Nanobody variants against cytoglobin

The target is cytoglobin from Laurasiatheria: MEKVPGEMEIERRERSEELSEAERKAVQATWARLYANCEDVGVAILVRFFVNFPSAKQYFSQFKHMEEPLEMERSPQLRKHACRVMGALNTVVENLHDPEKVSSVLALVGKAHALKHKVEPVYFKILSGVILEVIAEEFANDFPPETQRAWAKLRGLIYSHVTAAYKEVGWVQQVPNATTPLATQPSSGP

The starting nanobody, numbered sequentially rather than by an antibody scheme: EVQLVESGGGLVQPGGSLRLSCAASGFTISIKAMSWVRQAPGKGLEWIGRITLIGNTDYNPSLKSLVTISRDNSKNTLYLQMNSLRAEDTATYYCATESLRVYIGFVFDYWGQGTTVTVSS

Backbone model:
Amino acid sequence: MEKVPGEMEIERRERSEELSEAERKAVQATWARLYANCEDVGVAILVRFFVNFPSAKQYFSQFKHMEEPLEMERSPQLRKHACRVMGALNTVVENLHDPEKVSSVLALVGKAHALKHKVEPVYFKILSGVILEVIAEEFANDFPPETQRAWAKLRGLIYSHVTAAYKEVGWVQQVPNATTPLATQPSSGP
Amino acid sequence: EVQLVESGGGLVQPGGSLRLSCAASGFTISIKAMSWVRQAPGKGLEWIGRITLIGNTDYNPSLKSLVTISRDNSKNTLYLQMNSLRAEDTATYYCATESLRVYIGFVFDYWGQGTTVTVSS
């Protein structure tokens, strides 16, 4: 039985979700500017995440009852977690040239969250969205469409690997109606 | 809980300089992008500029040569330095927190009460 060109095209289509050299460089350049301030940037990301999506706090006993941004910002445990999130993303970004390394890191992260922490996978989609919001805010006047597409592609790649890891370990939904939680809007301001 | 309080407004002569302050409480300004916005009497809101989370500044091109935004993280305070003031700079000046929302664009979450600057001889 011969292999048809379509079978090779399917493999290429799966790999075409990988970032091009130009896309990798665009992501790495924008990321390096943020990572220089990784603790404060990580805190900004996590506080925004928990303020706008309070249901995410259910997975953190020490944060679950924190409602005030300043309390969260000062928490040593939150700051430690922020550094871990930033460090994990940095590992992915630095290794974008090595798809096997990226795949293995993301599989480990996904499996750990599914098995040890029981985190609904939608929260990876939400967190990466918050990360993109922070990046876009930071570089609003220097964030061209090509760079935007590169970051969106990386977000998709991350989510794809994480959901594949969840599927591999037989994930069963842990929280009823764990669809995309709605962001809360601040009530003050024009 | 979150509060922004502007101060430093007043009467100033044309060609003068003024520094406005925005004292923030309820959050840490070093982890939030912040903007200055003004409203001249009878006019709409005009964006002046912003300081980003990591300290980069962006300005309205028409005002760029006249203003400087800075912050003092130890005092949790945002500043607007204005130079070479003109009568057309008479306005109420506000500081605001900003965020980018997916599908909406930039929004200003919290606002101060404003401080009034009058440029008149």

All structures and binding outcomes here are computed predictions, not measurements.

Step 1. The first replacement is Leu53→Asn, in the binder's CDR2 loop. The leucine rests against the target's Val41 and Ala44, and its backbone hydrogen-bonds to target Glu138. The variant ranks far worse, so the starting design remains the incumbent, the best design so far. No reliable binding arrangement emerges for the asparagine variant. A polar amide is probably a poor partner for this small hydrophobic patch on a target helix.

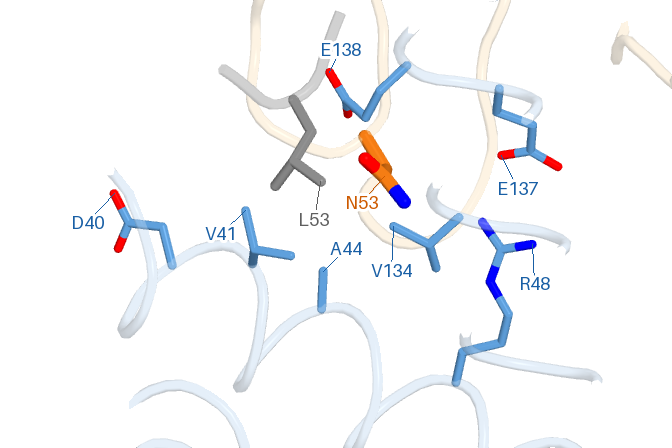
Binder Leu53→Asn, with the old side chain gray, the new one orange and target residues, including Val41, Ala44 and Glu138, blue. Throughout, dashed lines are the polar contacts of just the one model drawn; the text goes by what most predictions agree on, which may be fewer bonds.

Step 2. Val102→His changes a binder CDR3 residue that only grazes the target's Glu133. Predicted binding is about the same, and the incumbent stays. The histidine finds no lasting contact, so one loosely engaged side chain seems to have been traded for another.

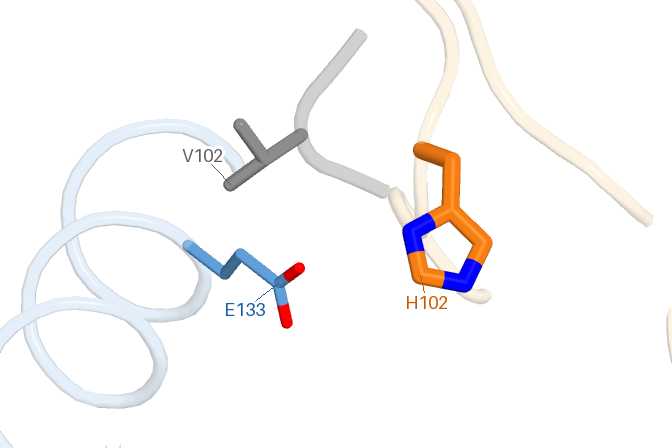
Binder Val102→His beside target Glu133.

Step 3. In CDR2, Asn56→Lys puts a positive charge where the binder lightly brushes the target's Arg33 and Glu138. The variant ranks level with the incumbent and is not kept. The lysine forms a salt bridge with target Asp142, and binder Ile54 gains contact with target Phe139. A surface ion pair often only repays the cost of taking its charges away from water, which may be the case here.

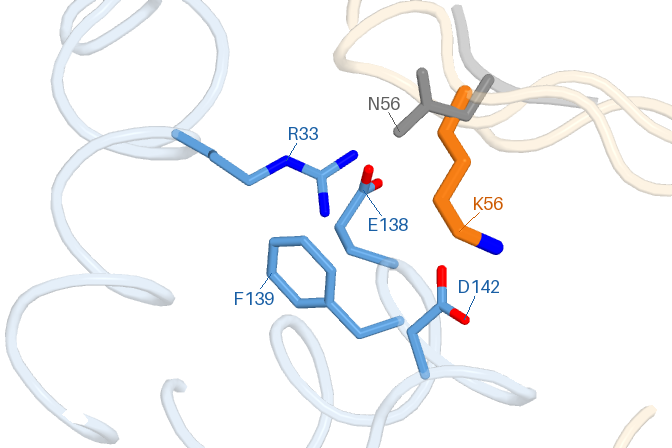
Binder Asn56→Lys with target Arg33, Glu138, Phe139 and Asp142.

Step 4. Leu100→Tyr alters a CDR3 residue that lies against the target's Ala136 and Glu137 and hydrogen-bonds to the latter through its backbone. The replacement is predicted to boost binding, and this variant becomes the incumbent. Tyrosine keeps the same contacts, while binder Leu53 loses its packing against target Ala44. A broad ring may cover this helix surface better than leucine does, but the contacts alone do not explain the gain.

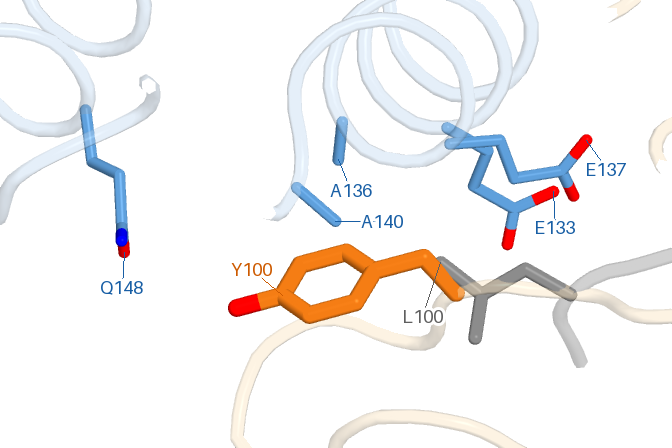
Binder Leu100→Tyr near target Glu133, Ala136 and Glu137.

Step 5. Next door, Ser99→His enlarges a binder residue in marginal contact with the target's Glu137. The ranking hardly moves, and serine stays. Histidine only skims target Arg48 and Glu137, and binder Lys32 no longer sits close to the like-charged Arg48. Easing that repulsion apparently counts for little, or is offset elsewhere.

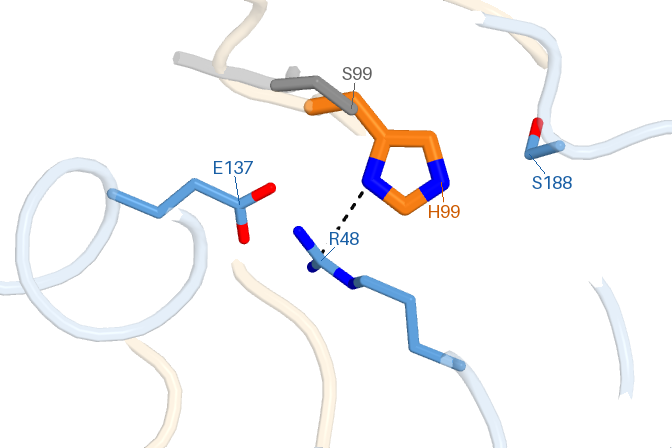
Binder Ser99→His with target Arg48, Glu137 and Ser188.

Step 6. Val102→Leu lengthens a CDR3 side chain that has no stable target contact in the incumbent. The variant ranks far better and is carried forward. Leucine settles against the target's Gly129 and Glu133, and its backbone hydrogen-bonds to Glu133. Elsewhere, binder Tyr100 gains packing with that glutamate, and the binder's framework residues Glu1 and Tyr94 reach target Glu68 and Pro190, respectively. Glycine leaves an open spot on a helix face, and leucine probably has the reach to cover it where valine falls short.

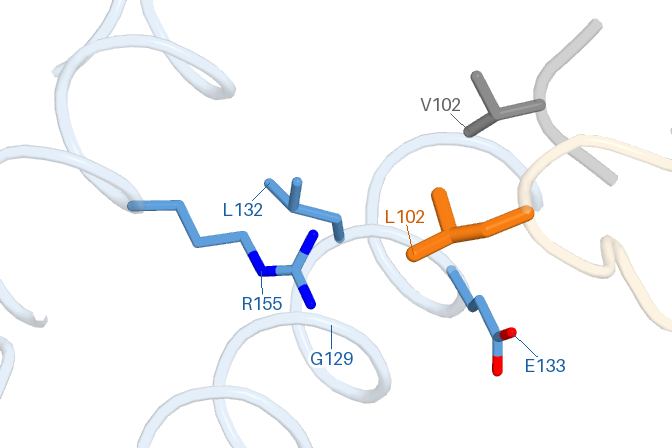
Binder Val102→Leu with target Gly129, Leu132, Glu133 and Arg155.

Step 7. Tyr100→His + Arg101→Ile changes adjacent CDR3 residues. The tyrosine lies across target Glu133, Ala136 and Glu137, with backbone hydrogen bonds to Arg48 and Glu137. The arginine makes glancing contact with target Asn52, Glu133, Ala183, Thr184 and Pro186. The pair is predicted to diminish binding greatly and is dropped. The binder shifts on the target: His100 keeps only the packing against Ala136 and Glu137, and Ile101 has no consistent partner. The smaller ring, the lost positive charge or both could be responsible.

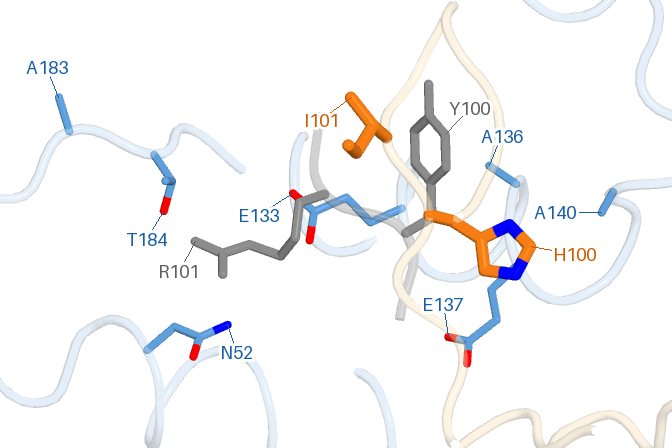
Binder Tyr100→His + Arg101→Ile near target Asn52, Glu133, Ala136 and Glu137.

Step 8. Phe27→Lys + Asp109→Asn spans CDR1 and CDR3. The phenylalanine just reaches target Leu70 and Glu73, while the aspartate sits against target Pro186 and makes a backbone hydrogen bond to Ser187. This combination ranks worse, leaving the incumbent in place. Lys27 forms a salt bridge with Glu73, but Asn109 disengages, and binder Asp58 loses a hydrogen bond to target Asn141. The losses may outweigh the new ion pair, though neither replacement is tested alone.

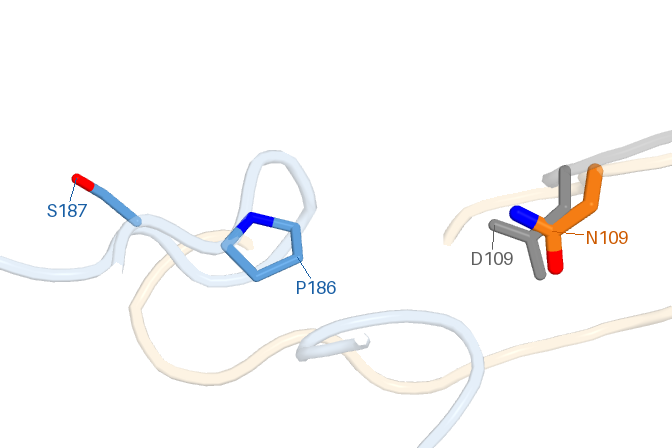
Binder Asp109→Asn beside target Pro186 and Ser187.

Step 9. Arg101→Ser removes the long, charged CDR3 side chain that brushes the target's Asn52, Glu133 and C-terminal tail. On its own it ranks far worse, and arginine is retained. Serine keeps only a faint touch on Glu133, while binder Ile31 and Asp58 lose hold of target Val43 and Asn141, respectively. Light contacts can understate a residue's role: arginine's charge plausibly complements this acidic region from a distance. Its loss may also account for much of step 7.

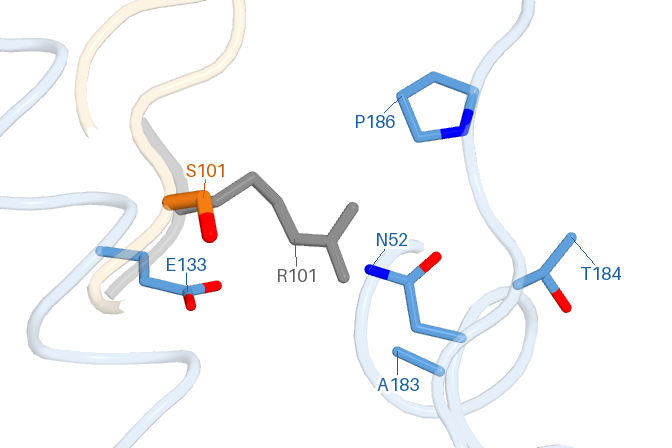
Binder Arg101→Ser with target Asn52, Glu133, Thr184 and Pro186.

Step 10. In Phe27→Met + Tyr100→Phe, the first binder residue is at the fringe of target Leu70 and Glu73. The second covers target Glu133, Ala136 and Glu137 and bonds through its backbone to Arg48 and Glu137. Predicted binding diminishes, so the incumbent holds. Met27 has no persistent contact, and Phe100 lies against target Ala136 and Gln148 without those backbone bonds. The binder moves, and its Thr28 loses its hydrogen bonds to Glu73. The tyrosine hydroxyl may help seat the loop, but the change at position 27 clouds that reading.

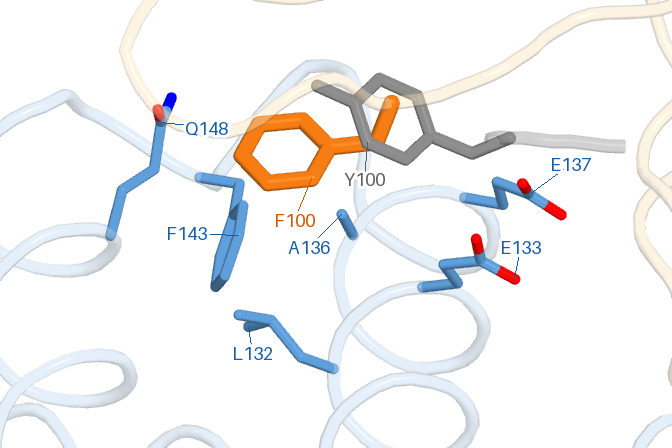
Binder Tyr100→Phe near target Glu133, Ala136, Glu137 and Gln148.

Step 11. Leu102→Ile swaps in an isomer at the CDR3 position that covers target Gly129 and Glu133 and makes a backbone hydrogen bond to Glu133. The variant ranks worse, and leucine stays. Isoleucine touches the same residues but lacks the hydrogen bond, and the binder's links to target Glu68 and Asn141 also go. Like valine, isoleucine branches right beside the backbone, which may keep the loop from settling closely against the helix.

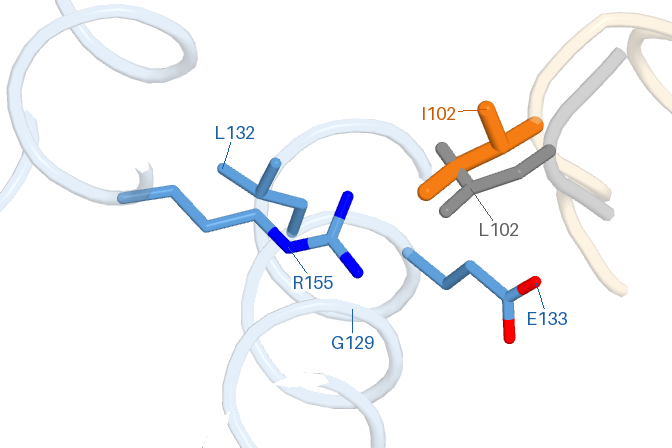
Binder Leu102→Ile with target Gly129, Leu132, Glu133 and Arg155.

Step 12. Ile31→Lys + Asp109→Leu adds a positive charge to CDR1 and removes a negative one from CDR3. The isoleucine nestles among target Asp40, Val43, Ala44 and Glu73, and the aspartate meets target Pro186 and Ser187. Together the replacements are predicted to diminish binding, and neither is kept. Lys31 preserves the packing and adds a salt bridge to Asp40, whereas Leu109 stays on Pro186 but loses the backbone bond to Ser187. The shared loss of Asp109 here and in step 8 suggests that it matters, without isolating it.

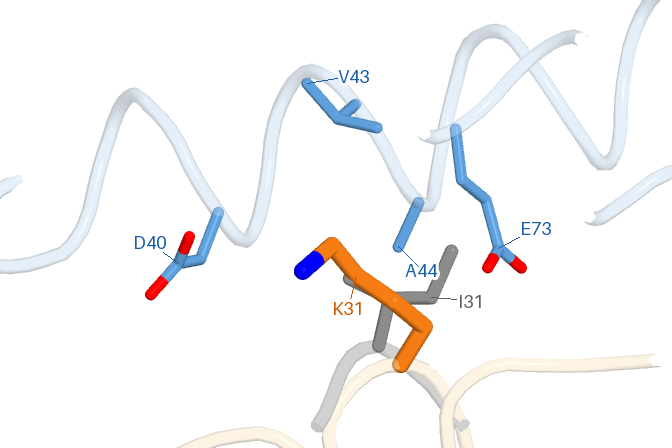
Binder Ile31→Lys among target Asp40, Val43, Ala44 and Glu73.

Step 13. Ile31→Arg + Ile54→Leu changes the same CDR1 residue, beside target Asp40, Val43, Ala44 and Glu73, along with a CDR2 residue that leans on target Asn37 and Glu138. The result is roughly a tie, so the incumbent remains. Arg31 forms a salt bridge with Asp40 but also approaches the target's Arg79. Leu54 keeps the old contacts and adds target Leu34. Attraction and repulsion may cancel at position 31, or the two replacements may offset each other.

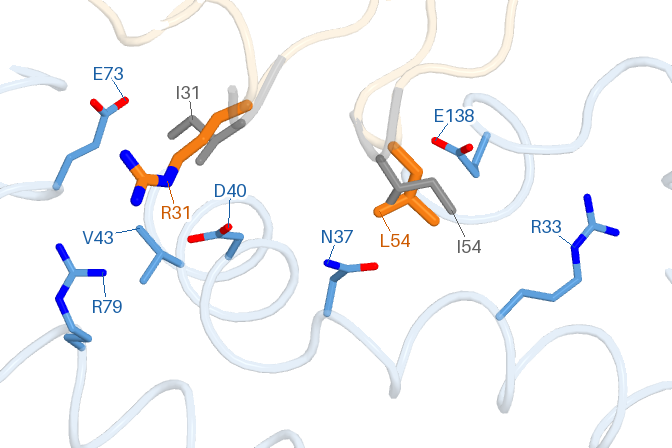
Binder Ile31→Arg + Ile54→Leu near target Asn37, Asp40, Arg79 and Glu138.

Step 14. Asp58→Asn + Arg101→Lys pairs a CDR2 change with one in CDR3. The aspartate touches and hydrogen-bonds to target Asn141, and the arginine skims target Asn52, Glu133 and the tail. Predicted binding is essentially unchanged, and the pair is set aside. Asn58 only grazes Asn141, while Lys101 stays loosely near target Asn52, Glu133 and Pro186. Set against serine in step 9, this suggests that length and positive charge are what position 101 needs.

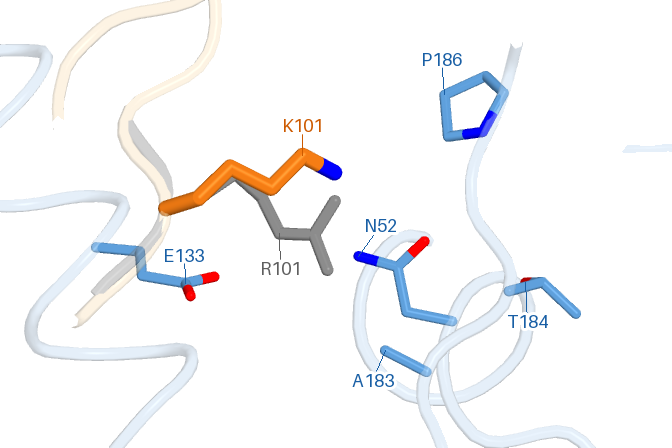
Binder Arg101→Lys with target Asn52, Glu133 and Pro186.

Step 15. Ile54→Leu + Asp58→Asn falls entirely within CDR2. The isoleucine contacts target Asn37 and Glu138, with a backbone hydrogen bond to the latter, and the aspartate bonds to target Asn141. This variant ranks better and becomes the incumbent. Leu54 reproduces the isoleucine's contacts, Asn58 keeps just a light touch on Asn141, and binder Ile31 and Ala33 lose packing with target Val43 and Glu137, respectively. These contacts do not explain the gain. Each replacement has already appeared in a neutral pair, so neither can take sole credit.

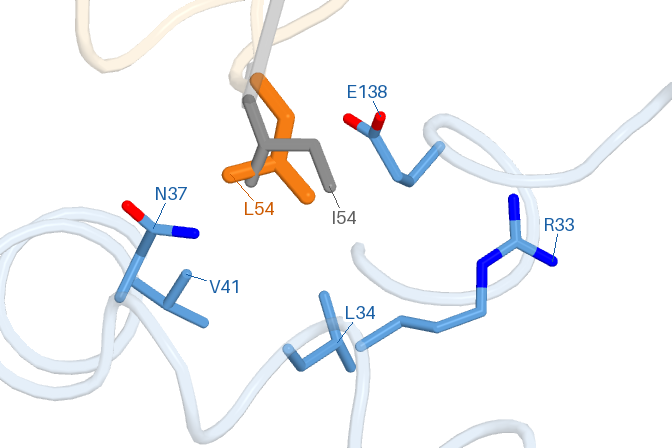
Binder Ile54→Leu near target Leu34, Asn37 and Glu138.

Step 16. Leu54→Ile + Ile104→Thr restores the earlier CDR2 residue beside target Asn37 and Glu138, and alters a CDR3 residue in slight contact with target Glu11. The prediction is diminished binding, so the incumbent is unchanged. Ile54 has the same partners as leucine, but Thr104 has no steady one, and binder Arg101 and Val107 lose their links to target Thr184 and Pro186. Leucine may fit position 54 better, or Ile104 may help hold CDR3 in a shape that meets the tail.

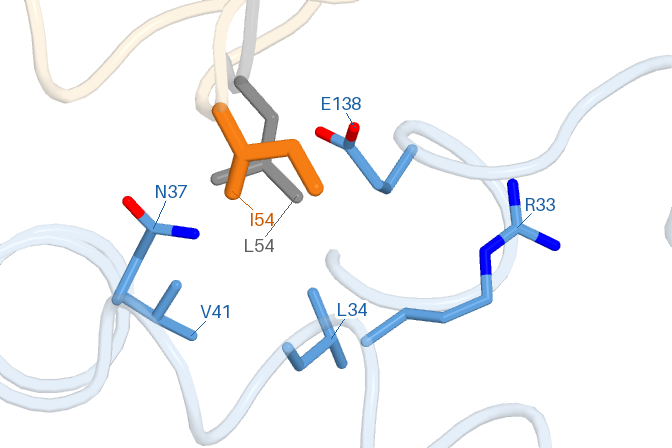
Binder Leu54→Ile near target Leu34, Asn37 and Glu138.

Step 17. Tyr100→Leu + Tyr103→Phe replaces two CDR3 tyrosines. In the incumbent, Tyr100 reaches target Met8 and Glu11 as well as Glu133, Ala136 and Glu137, and hydrogen-bonds to Glu11. Tyr103 also lies against Glu11 and bonds to it through its backbone. The variant ranks worse, and both tyrosines stay. Leu100 holds on to Glu133, Ala136 and Glu137 but not Met8 or Glu11, and Phe103 makes no lasting contact. Losing the target's N-terminal segment is a likely cost, though each replacement's share is unknown.

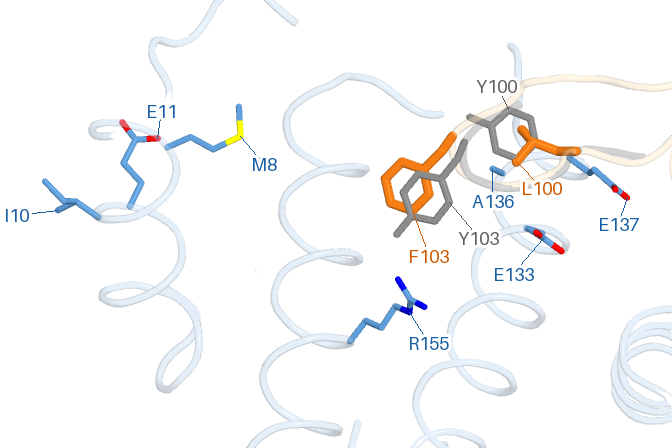
Binder Tyr100→Leu + Tyr103→Phe with target Met8, Glu11, Glu133 and Glu137.

Step 18. Ile31→Ala trims a CDR1 side chain that now rests on target Ala44 and Glu73. The two designs rank about equally, and the incumbent keeps its place. Alanine only just reaches those residues, and binder Tyr100 loses its backbone bond to target Arg48. Bulk at position 31 seems to contribute little in this design.

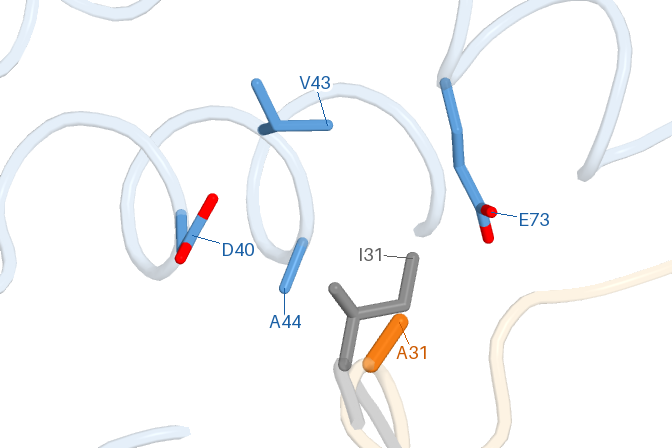
Binder Ile31→Ala among target Asp40, Val43, Ala44 and Glu73.

The best design overall is the incumbent from step 15, which carries Ile54→Leu + Asp58→Asn + Leu100→Tyr + Val102→Leu. It ranks far better than the start, and its interface is predicted with confidence.

Its sequence is: EVQLVESGGGLVQPGGSLRLSCAASGFTISIKAMSWVRQAPGKGLEWIGRITLLGNTNYNPSLKSLVTISRDNSKNTLYLQMNSLRAEDTATYYCATESYRLYIGFVFDYWGQGTTVTVSS

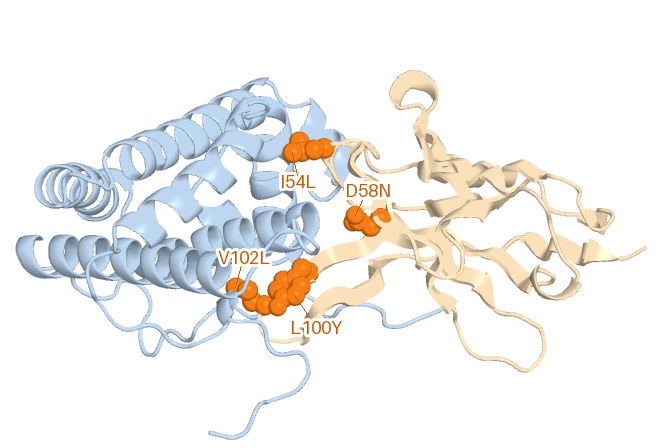
The whole final complex, with cytoglobin pale blue, the nanobody pale orange and side chains that differ from the start as orange spheres.

The predictions favor a binder whose CDR3 lies along the target's acidic helix from Gly129 to Glu138. They prefer tyrosine at binder position 100, spanning that helix and the target's N-terminal segment, and leucine at 102, over target Gly129 and Glu133. Between them, position 101 calls for a long, positive side chain, with lysine an apparent alternative to arginine. In CDR2, the predictions favor keeping the hydrophobic Leu53, within a stretch of the binder that hydrogen-bonds to target Glu138. Leu54 and Asn58 are favored as a pair. The case for keeping binder Phe27, Tyr103, Ile104 and Asp109 is less certain, since each is changed only alongside another residue.

The clearest things to avoid in the binder are the polar asparagine at 53, a short, uncharged residue at 101, and the β-branched valine or isoleucine at 102. Positions 31, 56 and 99 appear more tolerant. Although the target offers many acidic residues, no variant that adds a salt bridge from binder position 27, 31 or 56 ranks better. The predictions instead reward side chains whose shape fits the helix and preserves the backbone hydrogen bonds to its glutamates.